Fitting a minibinder's sheet to a bacterial PIN domain protein

The site on this bacterial PIN domain-containing protein posed a problem of mixed chemistry. Its helices and loops presented leucine, isoleucine, phenylalanine and proline alongside hydroxyl groups, backbone polar groups and an arginine. A binder had to cover the greasy surface while compensating any polar groups that it cut off from water.

The target sequence was: MPSSRLLLDTNVLLASLLSPDRLPKTTQTILTDPNHTILFSAVSLWEIAIKSSLRRPDFDFEPQDIYQLAQETGFTELPMESIHTFLLASLPWHHKDPFDRLLVAQAVTLPSRLLTTDAALVPYSPLVDCIAWES

The starting binder, a 93-residue minibinder that faced the site with four strands and a loop, was: MSVEEEMREIADYVRRRYLEAVRRGEEVAISKYTPRFYVAINLVDKPEGLVFDVVIISSSGRVRNGEGTVPNDYDLALEAILETIRRFIRELQ

Structure prediction before any mutation:
């Protein structure tokens, strides 16, 4: 069976590794299907590093721990490359988060699907799959 | 190699990979480098029809991107994608 590539945004990455019950069952099934390649971006690790450095009381993650856990789970790292940034200048400003805009640009450039909980990203591309959290 | 030759190479490559993906029931997600261009295209089946996205980046870093929607007809979608590729390449010259 041919595989699909699925890039996770930072929140979906963290949920998939730490709190998978927050994700819909259909999403959990997709993330564990060996026919899919699940990607996590160095951009997400950068975002995690920034949030960790701010010492927020509700954010207790180090980028190296998330990286190791993602690899142990079988996710593939997507490194940052210059070509991933070329599309950014032409992206409209539907969303102001620079990490999310870069993740969209990576997804469109690969190409791969981008799995997100943020509906504001949907106008960027048909590759953007917006999911709801489970309650 | 001329831009016209690169355009034909890209079109031929995209057509072959597209038809293979459709025949196998795979996602259409295709990329290709040539000396002057990087091309990335995708096609997603949505309730409103087949939605495609085309990105072309020139070697100088200039970008054209756009999307379109066609009825659920994979031959029509392929021709729309190829037409979009050719138009963007001409715009990037």
């Amino acid at each position: 069976m041919p595989s699909s590539r699925l890039l996770l945004d930072t929140n979906v990455l963290l949920a998939s590794l730490l709190s998978p019950d927050r994700l819909p069952k259909t999403t959990q099934t997709i993330l564990t299907d060996p026919n899919h390649t699940i990607l996590f971006s160095a951009v997400s690790l950068w975002e995690i590093a920034i949030k960790s450095s701010l010492r927020r009381p509700d954010f207790d993650f180090e980028p190296q721990d998330i990286y190791q856990l993602a690899q142990e789970t079988g996710f593939t790292e997507l490194p940052m490359e210059s070509i991933h940034t070329f599309l950014l200048a032409s992206l409209p400003w539907h969303h102001k988060d620079p990490f999310d805009r870069l993740l969209v640009a990576q997804a469109v450039t690969l190409p791969s699907r981008l799995l997100t909980t943020d509906a504001a990203l949907v106008p960027y591309s048909p590759l953007v799959d917006c999911i709801a959290w489970e309650s | 190699m001329s831009v016209e030759e690169e355009m034909r190479e890209i079109a031929d490559y995209v057509r072959r990979r597209y038809l293979e993906a459709v025949r196998r029931g795979e996602e259409v997600a295709i990329s290709k480098y040539t000396p002057r261009f990087y091309v990335a295209i995708n096609l997603v089946d949505k309730p409103e029809g087949l939605v495609f996205d085309v990105v072309i980046i020139s070697s100088s870093g200039r970008v054209r991107n756009g999307e379109g929607t066609v009825p659920n007809d994979y031959d029509l979608a392929l021709e729309a994608i190829l037409e979009t590729i050719r138009r963007f390449i001409r715009e990037l010259q």

All structures and shifts in binding described here came from computation, and none was checked by experiment. Each round made one or more replacements in the running best.

Round 1 made Met7Glu in the binder's first helix, where the methionine had no lasting contact with the target. In a word, the predicted effect was neutral, and the starting design remained the running best. The glutamate found no steady partner either, although binder Val44 now lay against target Arg113. The position was probably too remote for its charge to matter.

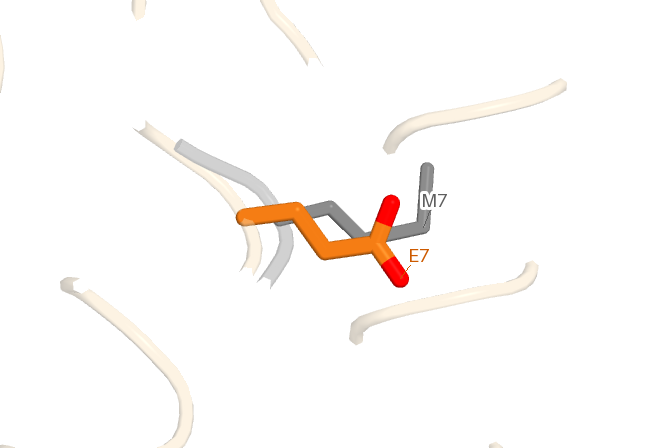
Met7Glu is shown with the old side chain gray and the new one orange; target residues, blue in close-ups, are too distant to be drawn here. Dashes in these pictures mark polar contacts in a single prediction; the discussion ignores those that don't recur across predictions.

Round 2 made Glu27Ile in the binder's loop, where the glutamate hydrogen-bonded to target Ser4 and formed a salt bridge with target Arg113. With this replacement, predicted affinity fell sharply, and it was dropped. The variant could not be placed reliably on the target, so there were no new contacts to read. Isoleucine can make neither polar interaction, which suggested that the glutamate helped anchor the loop.

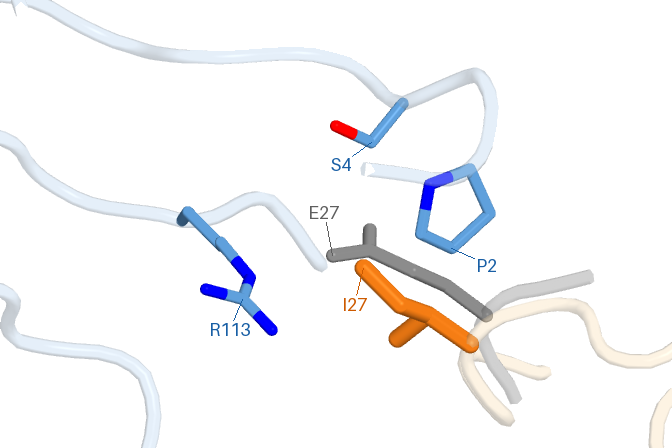
Glu27Ile is shown with target Pro2, Ser4 and Arg113.

Round 3 made Asp53Gln in the third strand, where the aspartate hydrogen-bonded to target Ser125 and rested on Pro126. Provided the glutamine was present, the binder's modelled hold tightened greatly, and this became the running best. Gln53 kept both interactions and also packed against target Val108 and Ser125. Elsewhere, binder Ala29, Ala40 and Val63 gained contact with target Pro111, Thr109 and Ser90, respectively. The extra methylene probably let the side chain reach nonpolar surface while its tip still satisfied the serine.

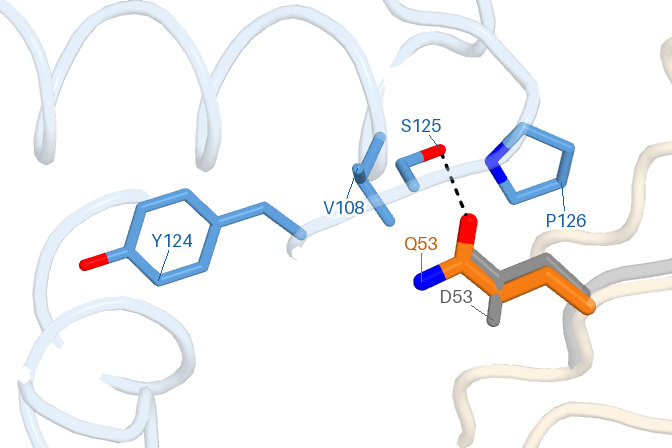
Asp53Gln is shown with target Val108, Tyr124, Ser125 and Pro126.

Round 4 combined Glu26Asp in the loop, Ile57Leu in the third strand and Asn65His in the fourth. Glu26 had grazed target Met1 and Pro2, Ile57 had rested on target Phe86, and Asn65 on target Leu87. The variant was predicted to lose a great deal of affinity and was set aside. Asp26 settled against Pro2, the other two kept their partners, and binder Tyr38 gained a hydrogen bond to the backbone of target Leu110. However, binder Ala40, Val63 and Glu67 lost contact with target Thr109, Ser90 and Pro126, respectively. The new shapes may have shifted the sheet, but no single replacement could be blamed.

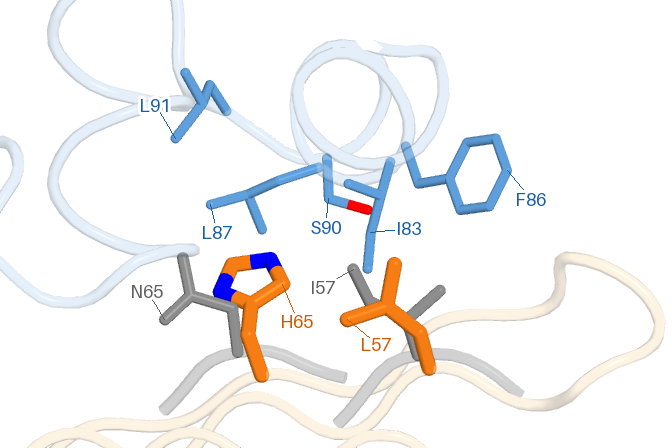
Ile57Leu and Asn65His are shown with target Ile83, Phe86, Leu87, Ser90 and Leu91.

Round 5 made Val63Tyr in the fourth strand, where the valine sat against Phe86, Leu87 and Ser90 on a target helix. The replacement was expected to weaken the complex severely, and valine stayed. Tyrosine touched the same residues, and binder Tyr38 bonded to the backbone of target Leu110, but binder Ala29, Ala40 and Gln53 lost their packing against target Pro111, Thr109 and Ser125. The large ring probably propped the surfaces apart.

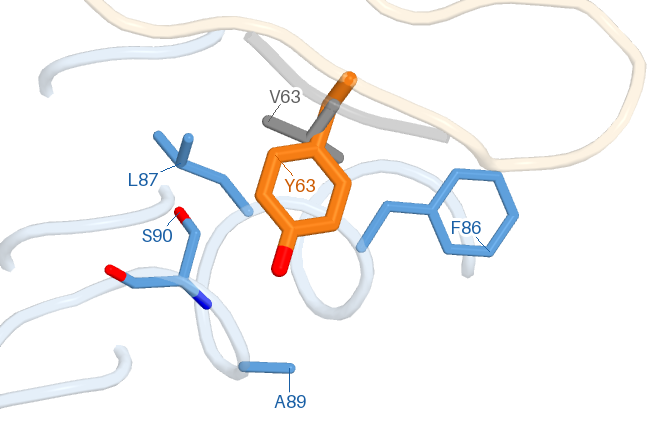
Val63Tyr is shown with target Phe86, Leu87, Ala89 and Ser90.

Round 6 made Glu67Ile in the fourth strand, where the glutamate lay against target Pro126. The one-word verdict on predicted binding was better, and Ile67 joined Gln53 in the running best. The isoleucine only brushed the target stretch from Pro123 to Pro126, and binder Ala29 eased away from target Pro111, so the contacts did not explain the gain. Removing a charge beside the proline may have lowered the cost of shedding water.

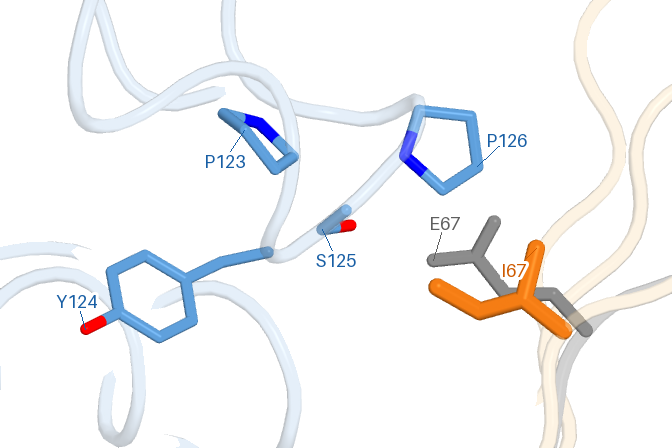
Glu67Ile is shown with target Pro123, Tyr124, Ser125 and Pro126.

Round 7 combined Ala29Ser, Asn42Leu and Val63Ile, in the first, second and fourth strands. Ala29 had skimmed target Pro111, Asn42 had rested on target Leu127, and Val63 on target Phe86, Leu87 and Ser90. With all three in place, computed affinity decreased, and none was kept. Ser29 hydrogen-bonded to the backbone of Pro111, Leu42 touched both Pro111 and Leu127, and binder Glu27 gained contacts near the target's amino terminus. Against that, Ile63 lost Ser90, binder Ala40 and Val44 left target Thr109 and Pro126, and binder Gln53 lost a hydrogen bond it had been making to the backbone of target Tyr124. Gains at one edge seemed to have cost fit elsewhere.

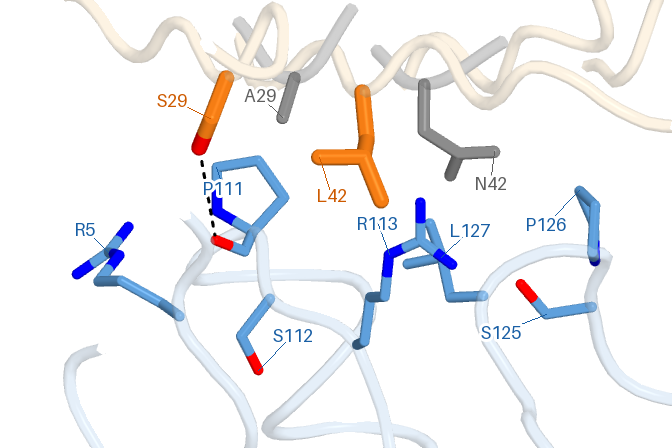
Asn42Leu and Ala29Ser are shown with target residues including Pro111, Arg113, Pro126 and Leu127.

Round 8 made Ile41Val in the second strand, where the isoleucine only just reached target Pro111. With valine present, the predicted hold stayed about the same, and the running best was unchanged. Valine made the same glancing contact, so the missing methyl group apparently did little at the interface.

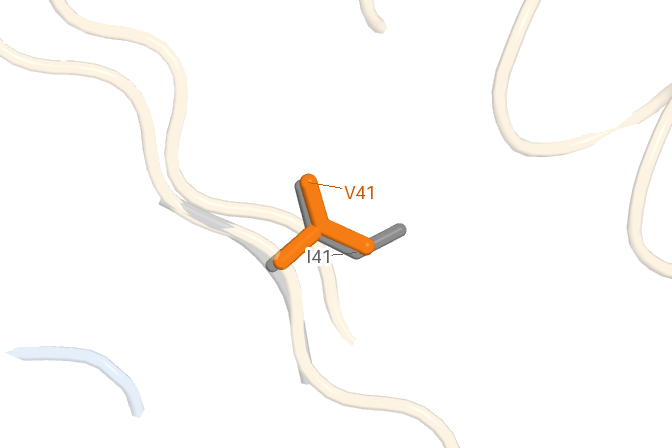
Ile41Val is shown with no target residue near enough to be drawn.

Round 9 made Gln53Val. The glutamine had packed against target Val108, Ser125 and Pro126, and hydrogen-bonded to Ser125 and the backbone of Tyr124. The variant was predicted to lose affinity, so glutamine stayed. Valine touched target Pro126 and Leu127, but made neither hydrogen bond and no longer reached Val108. Other contacts shifted both ways, with binder Tyr33 gaining target Ile83, for example, and binder Val55 losing target Leu87. A short, nonpolar side chain probably could not stand in for glutamine's reach and polar tip.

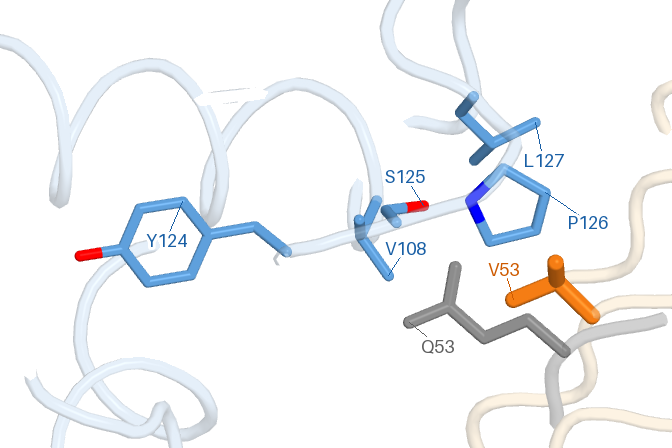
Gln53Val is shown with target Val108, Tyr124, Ser125, Pro126 and Leu127.

Round 10 combined Arg24Trp, Tyr38His and Val63Trp. Arg24, in the first helix, had no steady partner. Tyr38, in the second strand, lay against target Ile83 and Thr109 and hydrogen-bonded to the latter's backbone, while Val63 touched target Phe86, Leu87 and Ser90. The set was expected to weaken the complex and was discarded. Trp24 found no partner, His38 kept Ile83 and the hydrogen bond but lost its packing against Thr109, and Trp63 lost Phe86. Binder Gln53 also lost contacts with target Tyr124 and Ser125. Bulk at position 63 was again a plausible cause, although the smaller ring at 38 could have contributed.

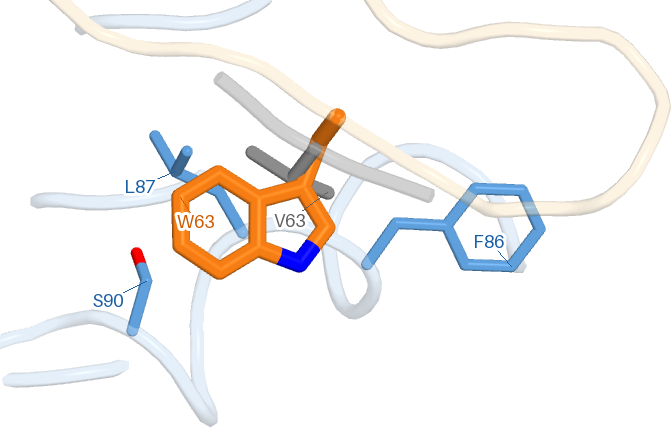
Val63Trp is shown with target Phe86, Leu87 and Ser90.

Round 11 made Asn42Ser, where the asparagine rested on target Leu127. Neutral was the word for the predicted result, and the running best stood. Serine kept that contact, while binder Ile67 settled onto target Pro126 and binder Gln53 lost its bond to the backbone of target Tyr124. The amide at position 42 appeared dispensable.

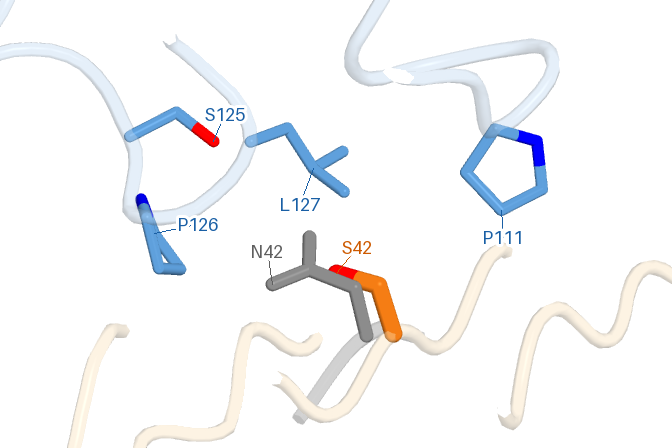
Asn42Ser is shown with target Pro111, Ser125, Pro126 and Leu127.

Round 12 combined Tyr33Arg in the first strand with Ile41Val and Asn42Ala in the second. Tyr33 and Ile41 had grazed target Ile83 and Pro111, respectively, and Asn42 had rested on target Leu127. With these replacements, predicted affinity increased, and all three entered the running best. Each new residue kept its predecessor's contact. Binder Ile67 gained target Pro126, while binder Gln53 lost its bond to target Tyr124 and binder Val63 lost target Ser90. These shifts did not account for the improvement. Ile41Val alone had been neutral, which pointed toward the other two or the combination without separating them.

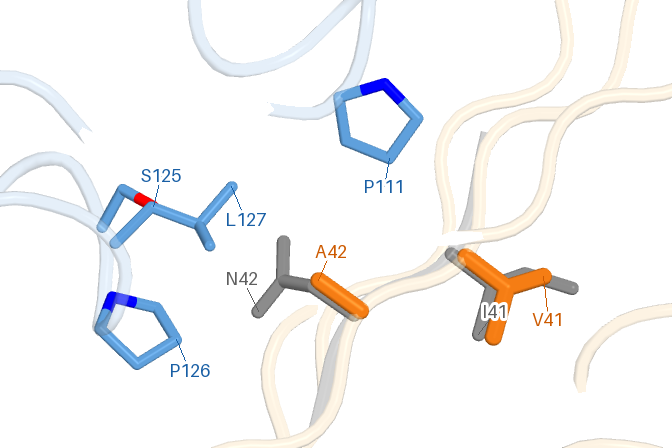
Asn42Ala and Ile41Val are shown with target Pro111, Ser125, Pro126 and Leu127.

Round 13 made Ala40Phe in the second strand, where the alanine sat against target Thr109 and Pro111. With phenylalanine present, the modelled hold was about as firm as before, and alanine was retained. The ring touched only Thr109, and binder Tyr38 lost both its packing and its hydrogen bond there. Meanwhile, binder Gln53 and Val63 regained target Tyr124 and Ser90. The gains and losses may have roughly cancelled.

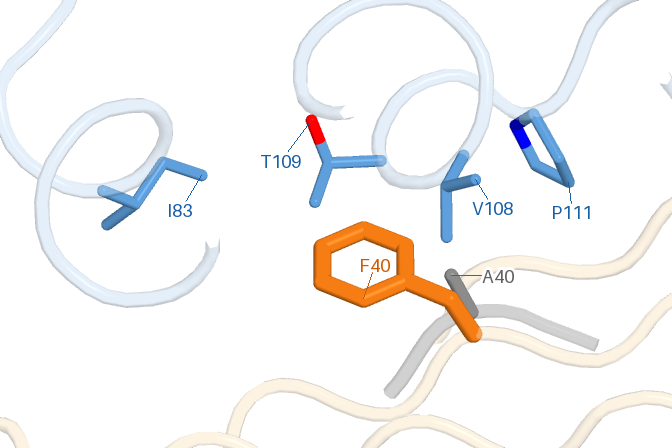
Ala40Phe is shown with target Ile83, Val108, Thr109 and Pro111.

Round 14 made Gln53Glu, where the glutamine lay against target Val108 and Pro126 and hydrogen-bonded to Ser125. The variant was predicted to keep about the affinity of the running best and was not adopted. Glutamate reproduced those interactions, while binder Tyr38 bonded to the backbone of target Leu110 and binder Val55 lost target Val108. Since glutamate has aspartate's charge and glutamine's length, the gain in round 3 probably came from reach more than from removing a charge.

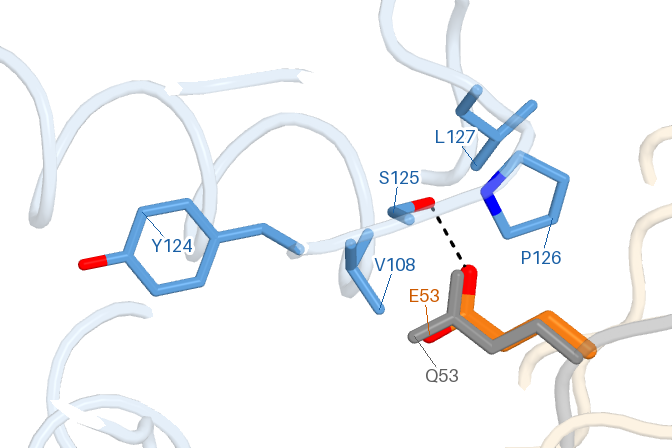
Gln53Glu is shown with target Val108, Tyr124, Ser125, Pro126 and Leu127.

Round 15 made Gln53Phe, replacing the same glutamine against target Val108, Ser125 and Pro126. This was expected to weaken the complex greatly, and it was rejected. Phenylalanine kept only Val108, and binder Ala40, Lys46 and Val55 came off target Thr109, Pro126 and Leu87. The ring could not hydrogen-bond to the serine and was probably too bulky for the space. Binder Tyr38 again bonded to the backbone of target Leu110, an interaction that had been no sign of improvement in earlier rounds either.

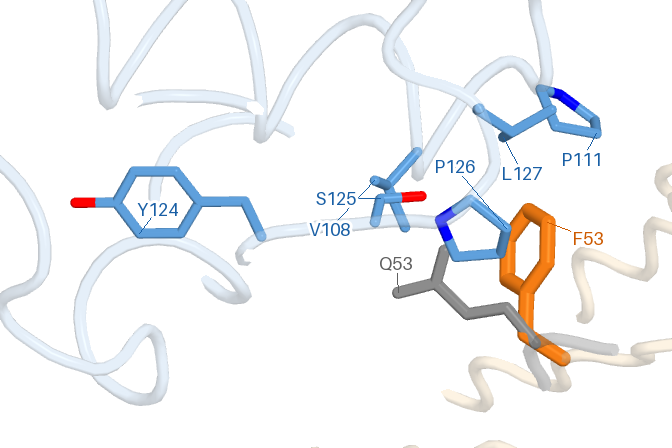
Gln53Phe is shown with target Val108, Pro111, Tyr124, Ser125, Pro126 and Leu127.

Round 16 made Glu26Tyr in the loop, where the glutamate rested on target Pro2. Summed up in a word, the prediction was neutral, and glutamate stayed. The tyrosine made no lasting contact, which suggested that touching Pro2 was worth little, in contrast to the polar interactions of the neighbouring binder Glu27.

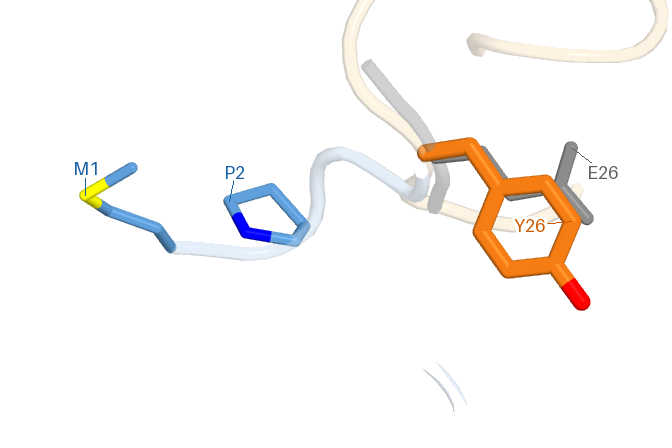
Glu26Tyr is shown with target Met1 and Pro2.

Round 17 combined Glu26Leu, Gln53Leu and Ile57Tyr. Glu26 had touched target Pro2, Gln53 had engaged target Val108, Ser125 and Pro126, and Ile57 had brushed target Ile83 and Phe86. With this combination, computed affinity decreased, and the running best stood. Leu26 lay against target Ser3, while Tyr57 packed against target Phe86 and Thr109 and hydrogen-bonded to the threonine. Leu53 touched target Pro126 and Leu127 but gave up Val108 and the bond to Ser125. Binder Lys46, Val55 and Val63 also lost target Pro126, Leu87 and Phe86. Losing the polar tip at position 53 fitted the earlier results, though this round did not isolate it.

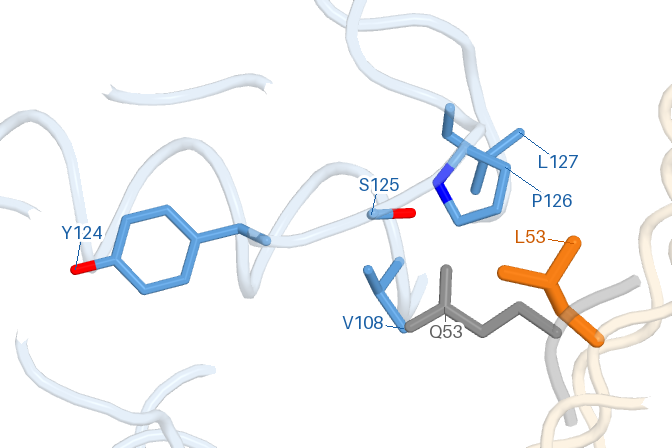
Gln53Leu is shown with target Val108, Tyr124, Ser125, Pro126 and Leu127.

The best design overall was that of round 12, carrying Tyr33Arg, Ile41Val, Asn42Ala, Asp53Gln and Glu67Ile. It ranked far above the start in predicted binding, and its interface was modelled with confidence.

Its sequence was: MSVEEEMREIADYVRRRYLEAVRRGEEVAISKRTPRFYVAVALVDKPEGLVFQVVIISSSGRVRNGIGTVPNDYDLALEAILETIRRFIRELQ

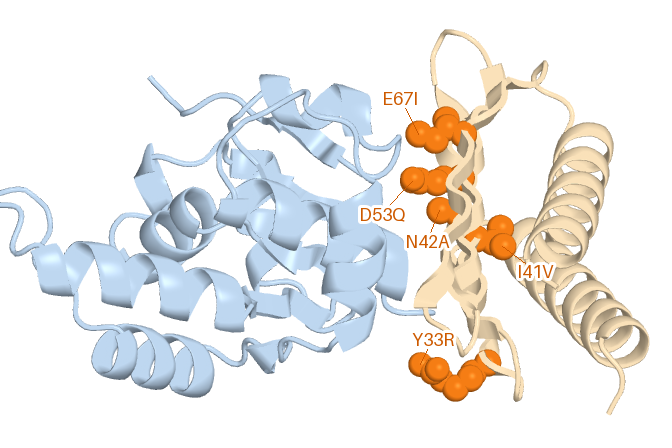
The whole final complex is shown with the target pale blue, the binder pale orange and the side chains that differ from the start as orange spheres.

The predictions favored a largely nonpolar sheet face with a few well-placed polar groups. The clearest preference was at binder position 53, for glutamine or glutamate, long enough to lie against target Val108 and Pro126 while hydrogen-bonding to Ser125. They also favored keeping binder Glu27 paired with target Arg113, a compact valine at 63 against target Phe86 and Leu87, and isoleucine over glutamate at 67 beside target Pro126. In the best design, binder Tyr38 covered target Ile83 and Thr109, binder Val55 met target Leu87 and Val108, and binder Val44, Lys46 and Val51 gathered around target Pro126, although none of these was replaced on its own. A small residue sufficed at binder position 42, and positions 7, 26, 40 and 41 tolerated the single replacements tried. The predictions argued against isoleucine in place of the acid at 27, short or purely nonpolar side chains at 53, and large aromatic rings at 63. They also counselled against trusting a new local contact when packing was lost elsewhere across the sheet.